The target was the heterocyst frequency control protein PatD from Cyanophyceae.

Target sequence: MQYLGDQLAEWVRSLSQLQQLVLDEDENTAIILQQTAVMQPQFRAIIAAIEAAALSPAVEQSLRPYQTEAHRRLRLMSVEGMKLRTARSPETLAQVRSQLKAHLDQLQQFAIAMTNELG

Starting minibinder sequence: SEEEKQKELDKLYEKFKDATEKRVKENDPSEEGKKEAKSFIKLVKKVVDNGEGDGLDDEIFEMIKETLEEAIN

Modelled complex:
């Protein structure tokens, strides 16, 4: 279980770093898009670690909704990152940043919930 | 069907790639501009392709489609 906990902690640190990038009013959209792309392989490593941990069926079942929702949020974030590169107005950029922040807040909650289920 | 959605996204991706390459050639043909365009095209390809493993529901499909269509125009 230490390996899975370490993977989750690394993912939480990456989420926090991306949250700070999104809050920065600089328009370095390429970095935000690249950092979003890093989040997906990290999450896939967490999924693999869960499968390898041989958790009880009850614990594994309790984690599955968080896995599904986190993956969906990561895909939505990737699309929002694309919008940052294509956006042509300050209003669209602000909306995209707000959506990215909302997704990241949700992912943080999922990471906390998953950590608690492993508890 | 998810196969039909993915085929539509693949077609839009190719139009996006062509439009982006044309735009950089016409507006910013420097080596830096070409590299940036290639990097962006690769990242978009990863977004379009990720649906194959995880399913492609209507919301994700429409968001990717809308974003690609805006980038083409």
């Amino acid at each position: 279980m230490q390996y899975l906990g370490d993977q989750l902690a690394e993912w939480v640190r990456s989420l926090s770093q991306l949250q700070q990038l999104v809050l920065d009013e600089d328009e370095n959209t390429a970095i935000i898009l690249q950092q979003t792309a890093v989040m997906q392989p990290q999450f896939r490593a967490i999924i693999a670690a869960i499968e390898a941990a041989a958790l009880s069926p009850a614990v594994e079942q309790s984690l599955r909704p968080y896995q599904t929702e986190a993956h969906r949020r990561l895909r939505l974030m990737s699309v929002e990152g694309m919008k940052l590169r294509t956006a042509r107005s300050p209003e669209t950029l602000a909306q995209v940043r707000s959506q990215l922040k909302a997704h990241l807040d949700q992912l943080q909650q999922f990471a906390i919930a998953m950590t608690n289920e492993l508890g | 069907s998810e196969e039909e959605k993915q085929k539509e996204l693949d077609k839009l991706y190719e139009k996006f790639k062509d439009a982006t390459e044309k735009r950089v050639k016409e507006n910013d043909p420097s080596e830096e501009g070409k590299k940036e365009a290639k990097s962006f095209i690769k990242l978009v390809k990863k977004v379009v392709d990720n649906g194959e493993g995880d399913g492609l529901d209507d919301e994700i499909f429409e968001m990717i489609k809308e974003t690609l269509e805006e980038a083409i125009n």

All structures and effects on binding described here were computed, and none was measured.

The first variant combined Glu36Asp in the binder's second helix with Asn73Asp at its C-terminus. Glu36 had formed a salt bridge with target Arg85, and Asn73 had only grazed target Arg88. The variant ranked level with the starting design, which remained the incumbent, the best design so far. Asp36 scarcely reached Arg85 and Asp73 had no lasting contact, while small packing gains elsewhere may have offset the lost bridge.

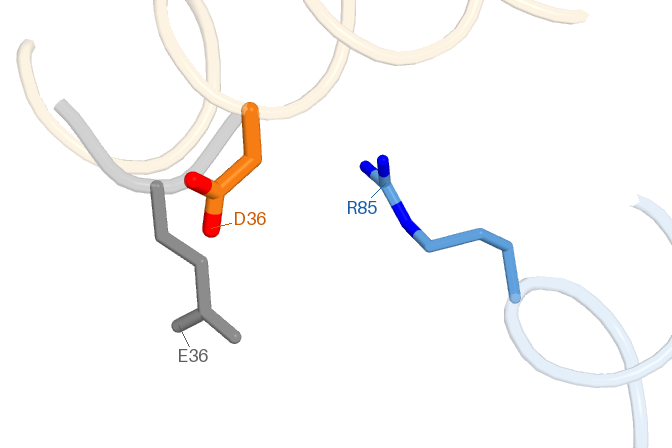
Glu36Asp is shown beside target Arg85, with the old side chain in gray, the new one in orange and target residues in blue. The close-ups each come from a single predicted structure, whose polar contacts are dashed; the text counts only contacts that most of the models share.

The next changes were Lys46Ser, at a second-helix position without a stable contact, and Met63Asp in the third helix, where the methionine had rested on target Leu76 and Val79. The calculation had no clear preference, and neither change was kept. Ser46 stayed out of contact. Asp63 still touched Val79 and formed a salt bridge with target Lys83, but lay near target Glu80, so attraction and repulsion may have cancelled.

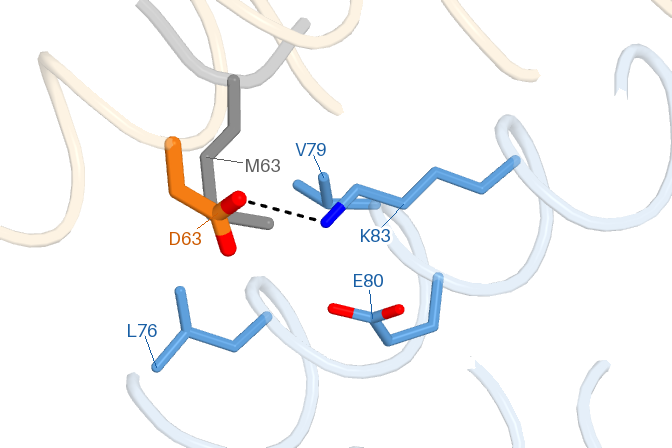
Met63Asp is shown with target Leu76, Val79, Glu80 and Lys83.

Met63Asp was then paired with Thr67Asp, one helical turn along, where the threonine had packed against target Met82 and Lys83. This variant ranked far worse, and no reliable pose was obtained. Since Asp63 had been tolerated before, suspicion fell on Asp67 or the pairing: neighboring carboxylates would be costly to bury against a largely nonpolar surface.

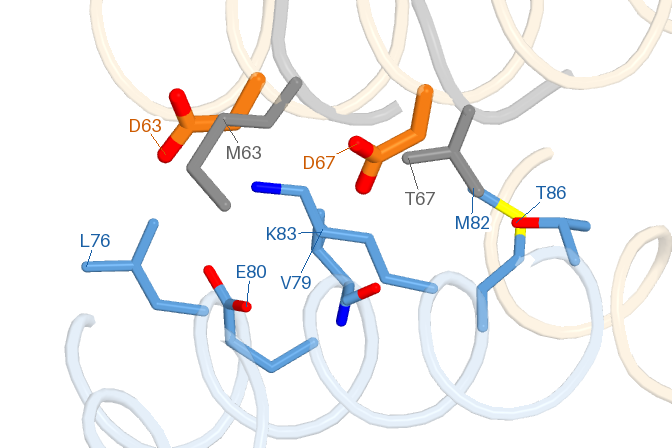
Thr67Asp and Met63Asp are shown with target Leu76, Val79, Glu80, Met82, Lys83 and Thr86.

Met63Phe and Thr67Val altered the same positions facing target Val79 and Met82, together with Leu56Ile at a loop residue that had brushed target Arg75. The calculation strongly disfavored the combination and could not place it with confidence. The rigid ring at 63 may have fitted poorly, although the three changes could not be separated.

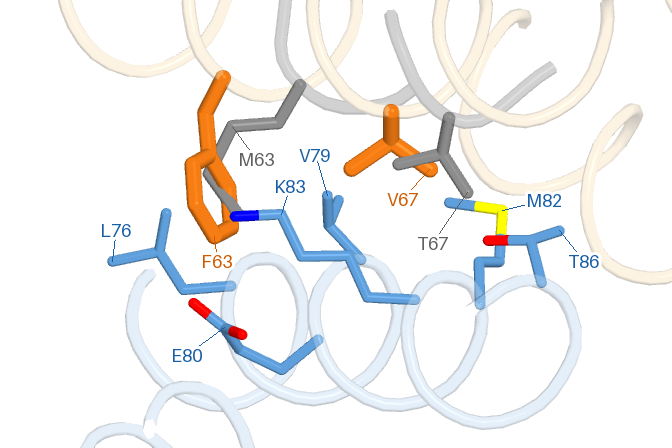
Met63Phe and Thr67Val are shown with target Leu76, Val79, Glu80, Met82, Lys83 and Thr86.

Val47Gly removed a second-helix side chain that had lain against target Ser78 and Met82, while Thr67Met lengthened the residue facing target Met82 and Lys83. The variant scored about the same as the incumbent and was set aside. Gly47 made only glancing contacts, whereas Met67 packed against target Val79, Met82 and Lys83. The flexible methionine may have made up for the missing valine.

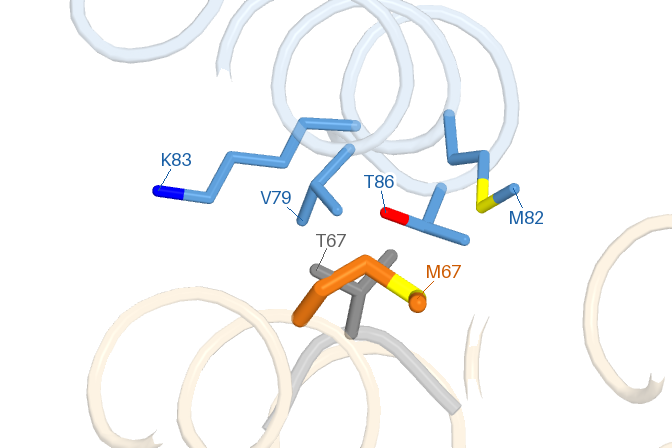
Thr67Met is shown with target Val79, Met82, Lys83 and Thr86.

Glu36Leu replaced the salt-bridge partner of target Arg85, and Met63Lys put a positive charge where the binder had touched target Leu76 and Val79. The pair was predicted to bind worse, and its pose was uncertain. Leucine could not pair with the arginine's charge, and Lys63 might have been repelled by target Lys83; either could have contributed.

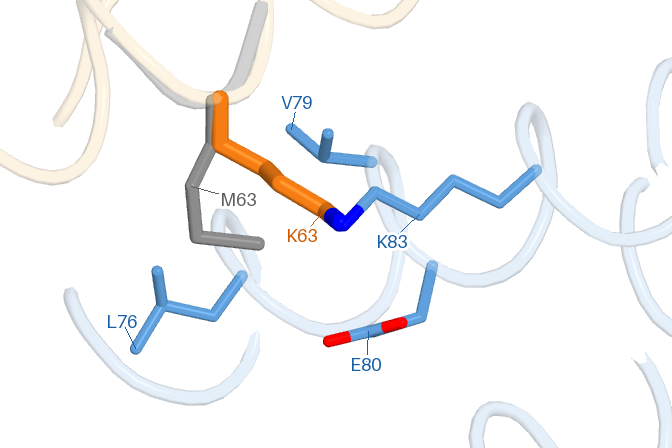
Met63Lys, laid onto the earlier design's pose, is shown with target Leu76, Val79, Glu80 and Lys83.

The following variant carried Asp57Asn, in the loop between the second and third helices, and Glu70Leu, in the third helix. Asp57 had formed a salt bridge with target Arg72, while Glu70 had no consistent partner. It scored far below the incumbent, with no dependable pose. Both changes removed negative charge, which plausibly weakened attraction to this arginine-rich face of the target.

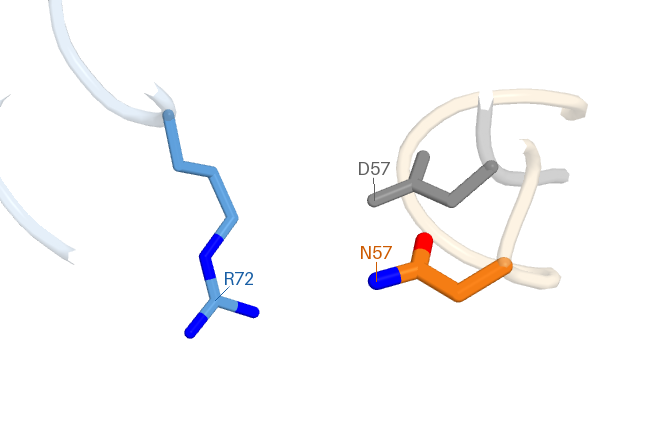
Asp57Asn is shown with target Arg72.

Asn50Ser and Glu59Tyr changed a second-helix residue hydrogen-bonded to target Gln40 and a third-helix residue salt-bridged to target Arg72, respectively. The ranking was essentially unchanged, and the incumbent stayed. Ser50 formed a hydrogen bond with target Arg75 and Tyr59 lay against target Leu76, apparently exchanging the old contacts for others of similar worth.

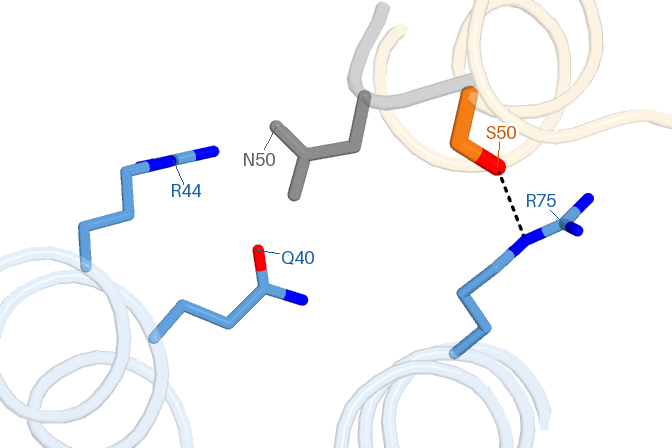
Asn50Ser is shown with target Gln40, Arg44 and Arg75.

Glu59Thr also removed the bridge to target Arg72, this time alongside Met63Tyr at the contact with target Leu76 and Val79. The variant ranked worse and could not be positioned reliably. Losing the bridge had been tolerated with Tyr59, so the cause might have been threonine's shorter reach or, as suspected with phenylalanine, a ring at 63.

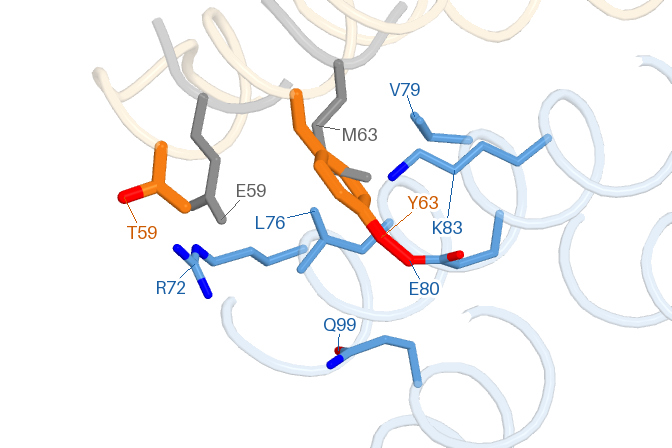
Met63Tyr and Glu59Thr are shown with target Arg72, Leu76, Val79, Glu80, Lys83 and Gln99.

Ser39Thr, Ile60Asp and Thr67Phe were tested together. Ser39, in the second helix, had no regular contact; Ile60, in the third, had packed against target Arg75; and Thr67 had met target Met82 and Lys83. The calculation disfavored this variant and left its pose unresolved. Loss of nonpolar packing at 60 and crowding at 67 were both possible explanations.

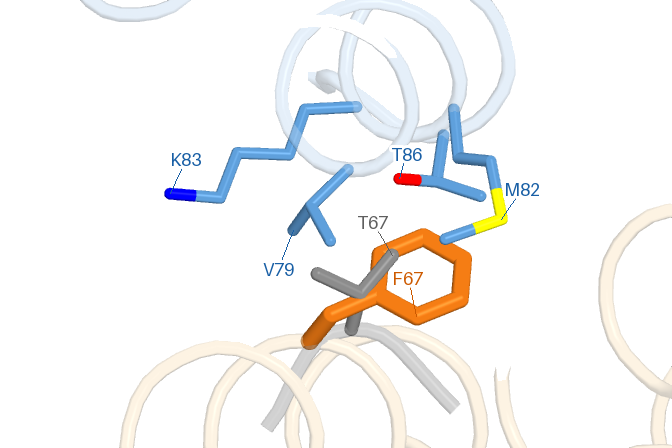
Thr67Phe is shown with target Val79, Met82, Lys83 and Thr86.

Thr67Lys again altered the contact with target Met82 and Lys83, accompanied by Asn73Gln at the terminal residue that had skimmed target Arg88. Predicted binding was far worse, and no credible pose emerged. Position 73 had contributed little contact, making a positive charge beside Lys83 the likelier, though unproven, cause.

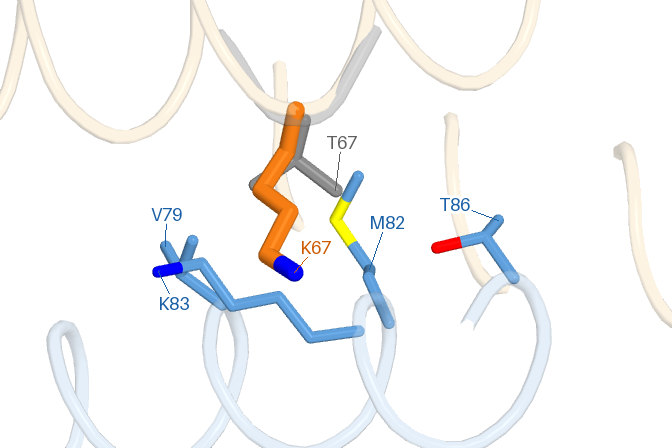
Thr67Lys, laid onto the earlier design's pose, is shown with target Val79, Met82, Lys83 and Thr86.

Phe40Lys removed a second-helix ring that had contacted target Leu33, Arg85 and Thr86, while Ile60Phe introduced one opposite target Arg75. The variant was favored by the calculation and became the incumbent. Lys40 still lay along Arg85 and Thr86, and Phe60 spread across target Arg72, Arg75 and Leu76. Binder Ser39 also gained a hydrogen bond to Arg85, and binder Phe16 reached Thr86. A broad ring suits the flat faces and aliphatic stems of arginines, which may explain the gain, but neither change was tested alone.

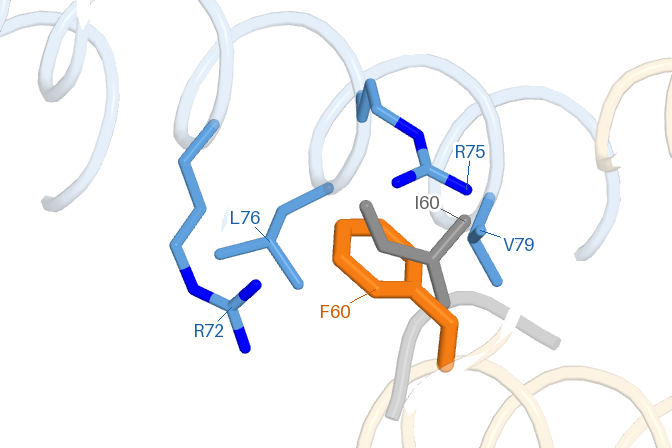
Ile60Phe is shown with target Arg72, Arg75, Leu76 and Val79.

On this background, Asp57Glu lengthened the loop residue bridging to target Arg72, and Thr67Gln lengthened the residue against target Met82 and Lys83. The variant scored below the incumbent. Gln67 kept that packing and added a hydrogen bond to target Thr86, but Glu57 had no steady partner, and binder Glu70 and Ala71 lost backbone hydrogen bonds to target Arg88. These losses seemed to outweigh the new bond.

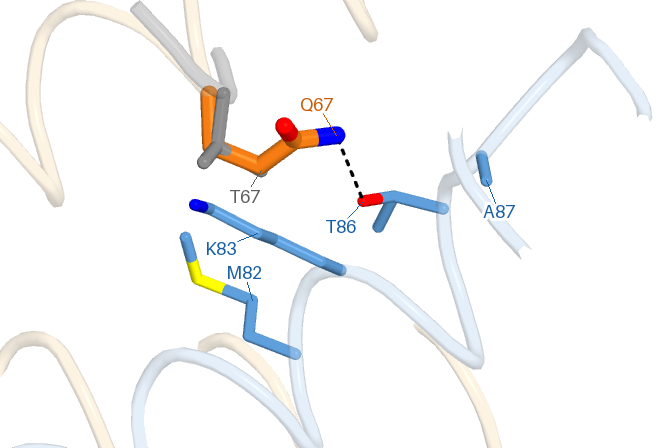
Thr67Gln is shown with target Met82, Lys83, Thr86 and Ala87.

Leu43Tyr and Gly53Lys both fell in the second helix. Leu43 had come to rest on target Met82 and Arg85, whereas Gly53 had no stable contact. The variant was predicted to bind far better and replaced the incumbent. Tyr43 packed against target Leu33, Gly81 and Arg85, probably using the room left by the glycine's lack of a side chain. Lys53 made no lasting contact but may have stabilized the helix, so the credit could not be assigned. Binder Asp57 also switched its salt bridge from target Arg72 to Arg75, where binder Gly51 gained a backbone hydrogen bond.

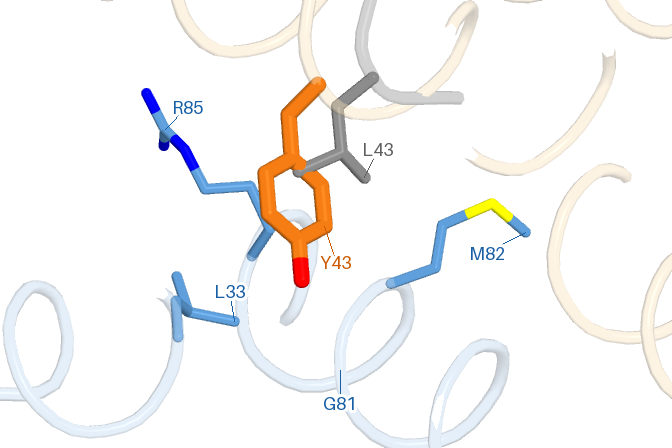
Leu43Tyr is shown with target Leu33, Gly81, Met82 and Arg85.

Glu36Asp was revisited at the bridge to target Arg85, now with Arg23Lys at a first-helix residue lying near the like charge of target Arg88. This variant ranked far worse. Lys23 remained near Arg88, and Asp36 kept the bridge and added a backbone hydrogen bond. Binder Gly51 and Asp57 lost their links to target Arg75, but other contacts formed nearby. The contacts did not explain so large a drop, particularly as Asp36 had been tolerated earlier.

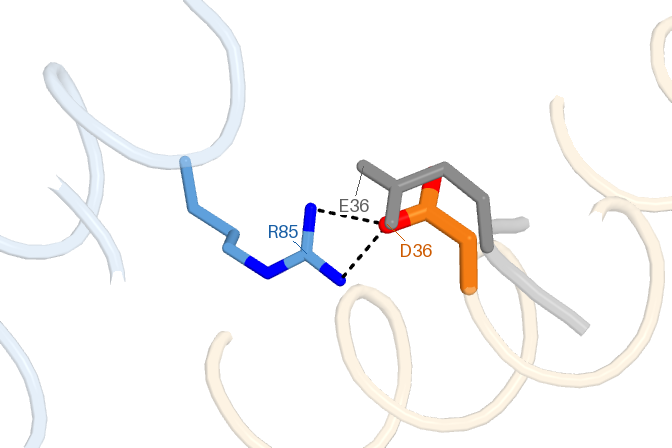
Glu36Asp is shown with target Arg85.

Asp54Glu extended a second-helix residue salt-bridged to target Arg75. With it came Met63Ala, at a residue then touching target Leu76, Val79 and Glu80, and Thr67Ser, at one touching target Val79, Met82 and Lys83. The variant scored above the incumbent, and all three changes were carried forward. Glu54 preserved the bridge, Ala63 contacted Val79 and Ser67 contacted Lys83. Smaller side chains may have let the third helix settle more comfortably, although the longer acid could also have been responsible.

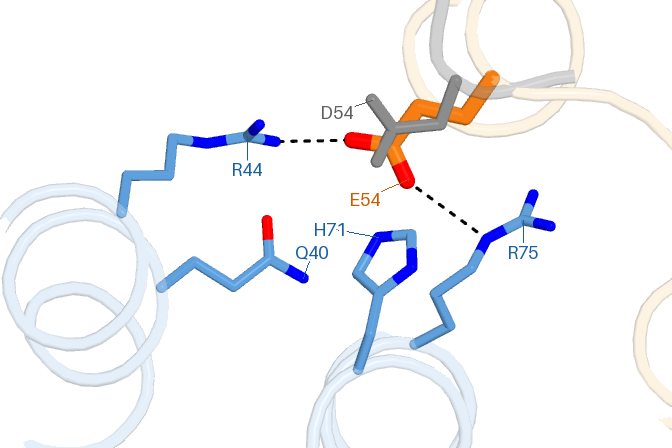
Asp54Glu is shown with target Gln40, Arg44, His71 and Arg75.

Glu36Ile removed the acid paired with target Arg85, and Tyr43Trp enlarged the ring lying on target Gly81 and Arg85. The calculation disfavored the variant by a wide margin. Ile36 had no steady contact, and Trp43 packed against target Met82 and Arg85 but no longer against Gly81. Binder Ser39 lost its hydrogen bond to Arg85, and binder Lys40 left target Thr86. The missing charge, the larger ring or both probably disrupted this region.

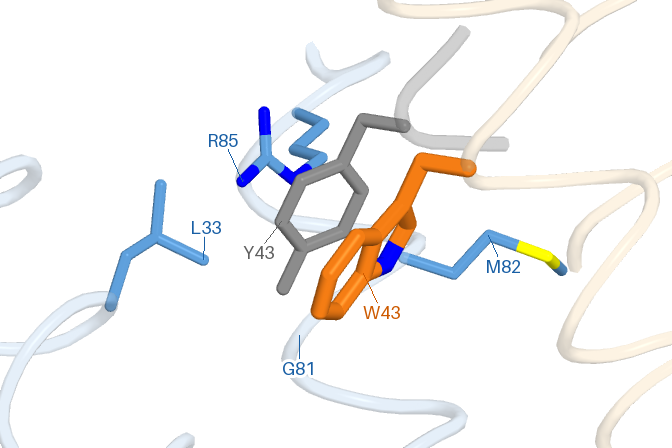
Tyr43Trp is shown with target Leu33, Gly81, Met82 and Arg85.

The best design overall therefore carried Phe40Lys, Leu43Tyr, Gly53Lys, Asp54Glu, Ile60Phe, Met63Ala and Thr67Ser. It ranked far better than the starting design, and its interface was predicted with confidence.

Final sequence: SEEEKQKELDKLYEKFKDATEKRVKENDPSEEGKKEAKSKIKYVKKVVDNGEKEGLDDEFFEAIKESLEEAIN

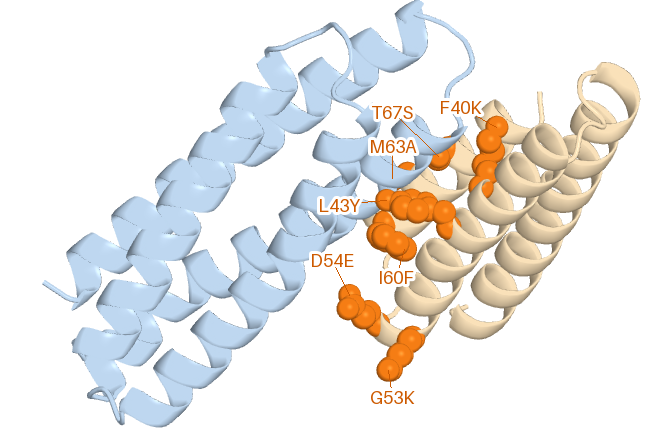
The final complex is shown with the target in pale blue, the binder in pale orange and the side chains that differ from the start as orange spheres.

Taken together, the predictions favored a binder that covered target Val79 and Met82 with nonpolar side chains and met the flanking arginines with acids. Binder Val44, Val47, Ile64 and Leu68 supplied much of that packing. Glu36 paired with target Arg85, Glu54 and Asp57 with Arg75, and Glu59 with Arg72, while the binder's C-terminal backbone engaged Arg88. The preferred design had aromatic rings at 43, against target Gly81 and Arg85, and at 60, against target Arg75 and Val79, with small residues at 63 and 67.

The calculations argued against nonpolar residues at 36, replacing Asp57, aspartate at 60, tryptophan at 43, rings or lysine at 63 or 67, and aspartates at both of those positions together. Because every variant combined changes, these preferences were inferred from combinations and not established for single residues.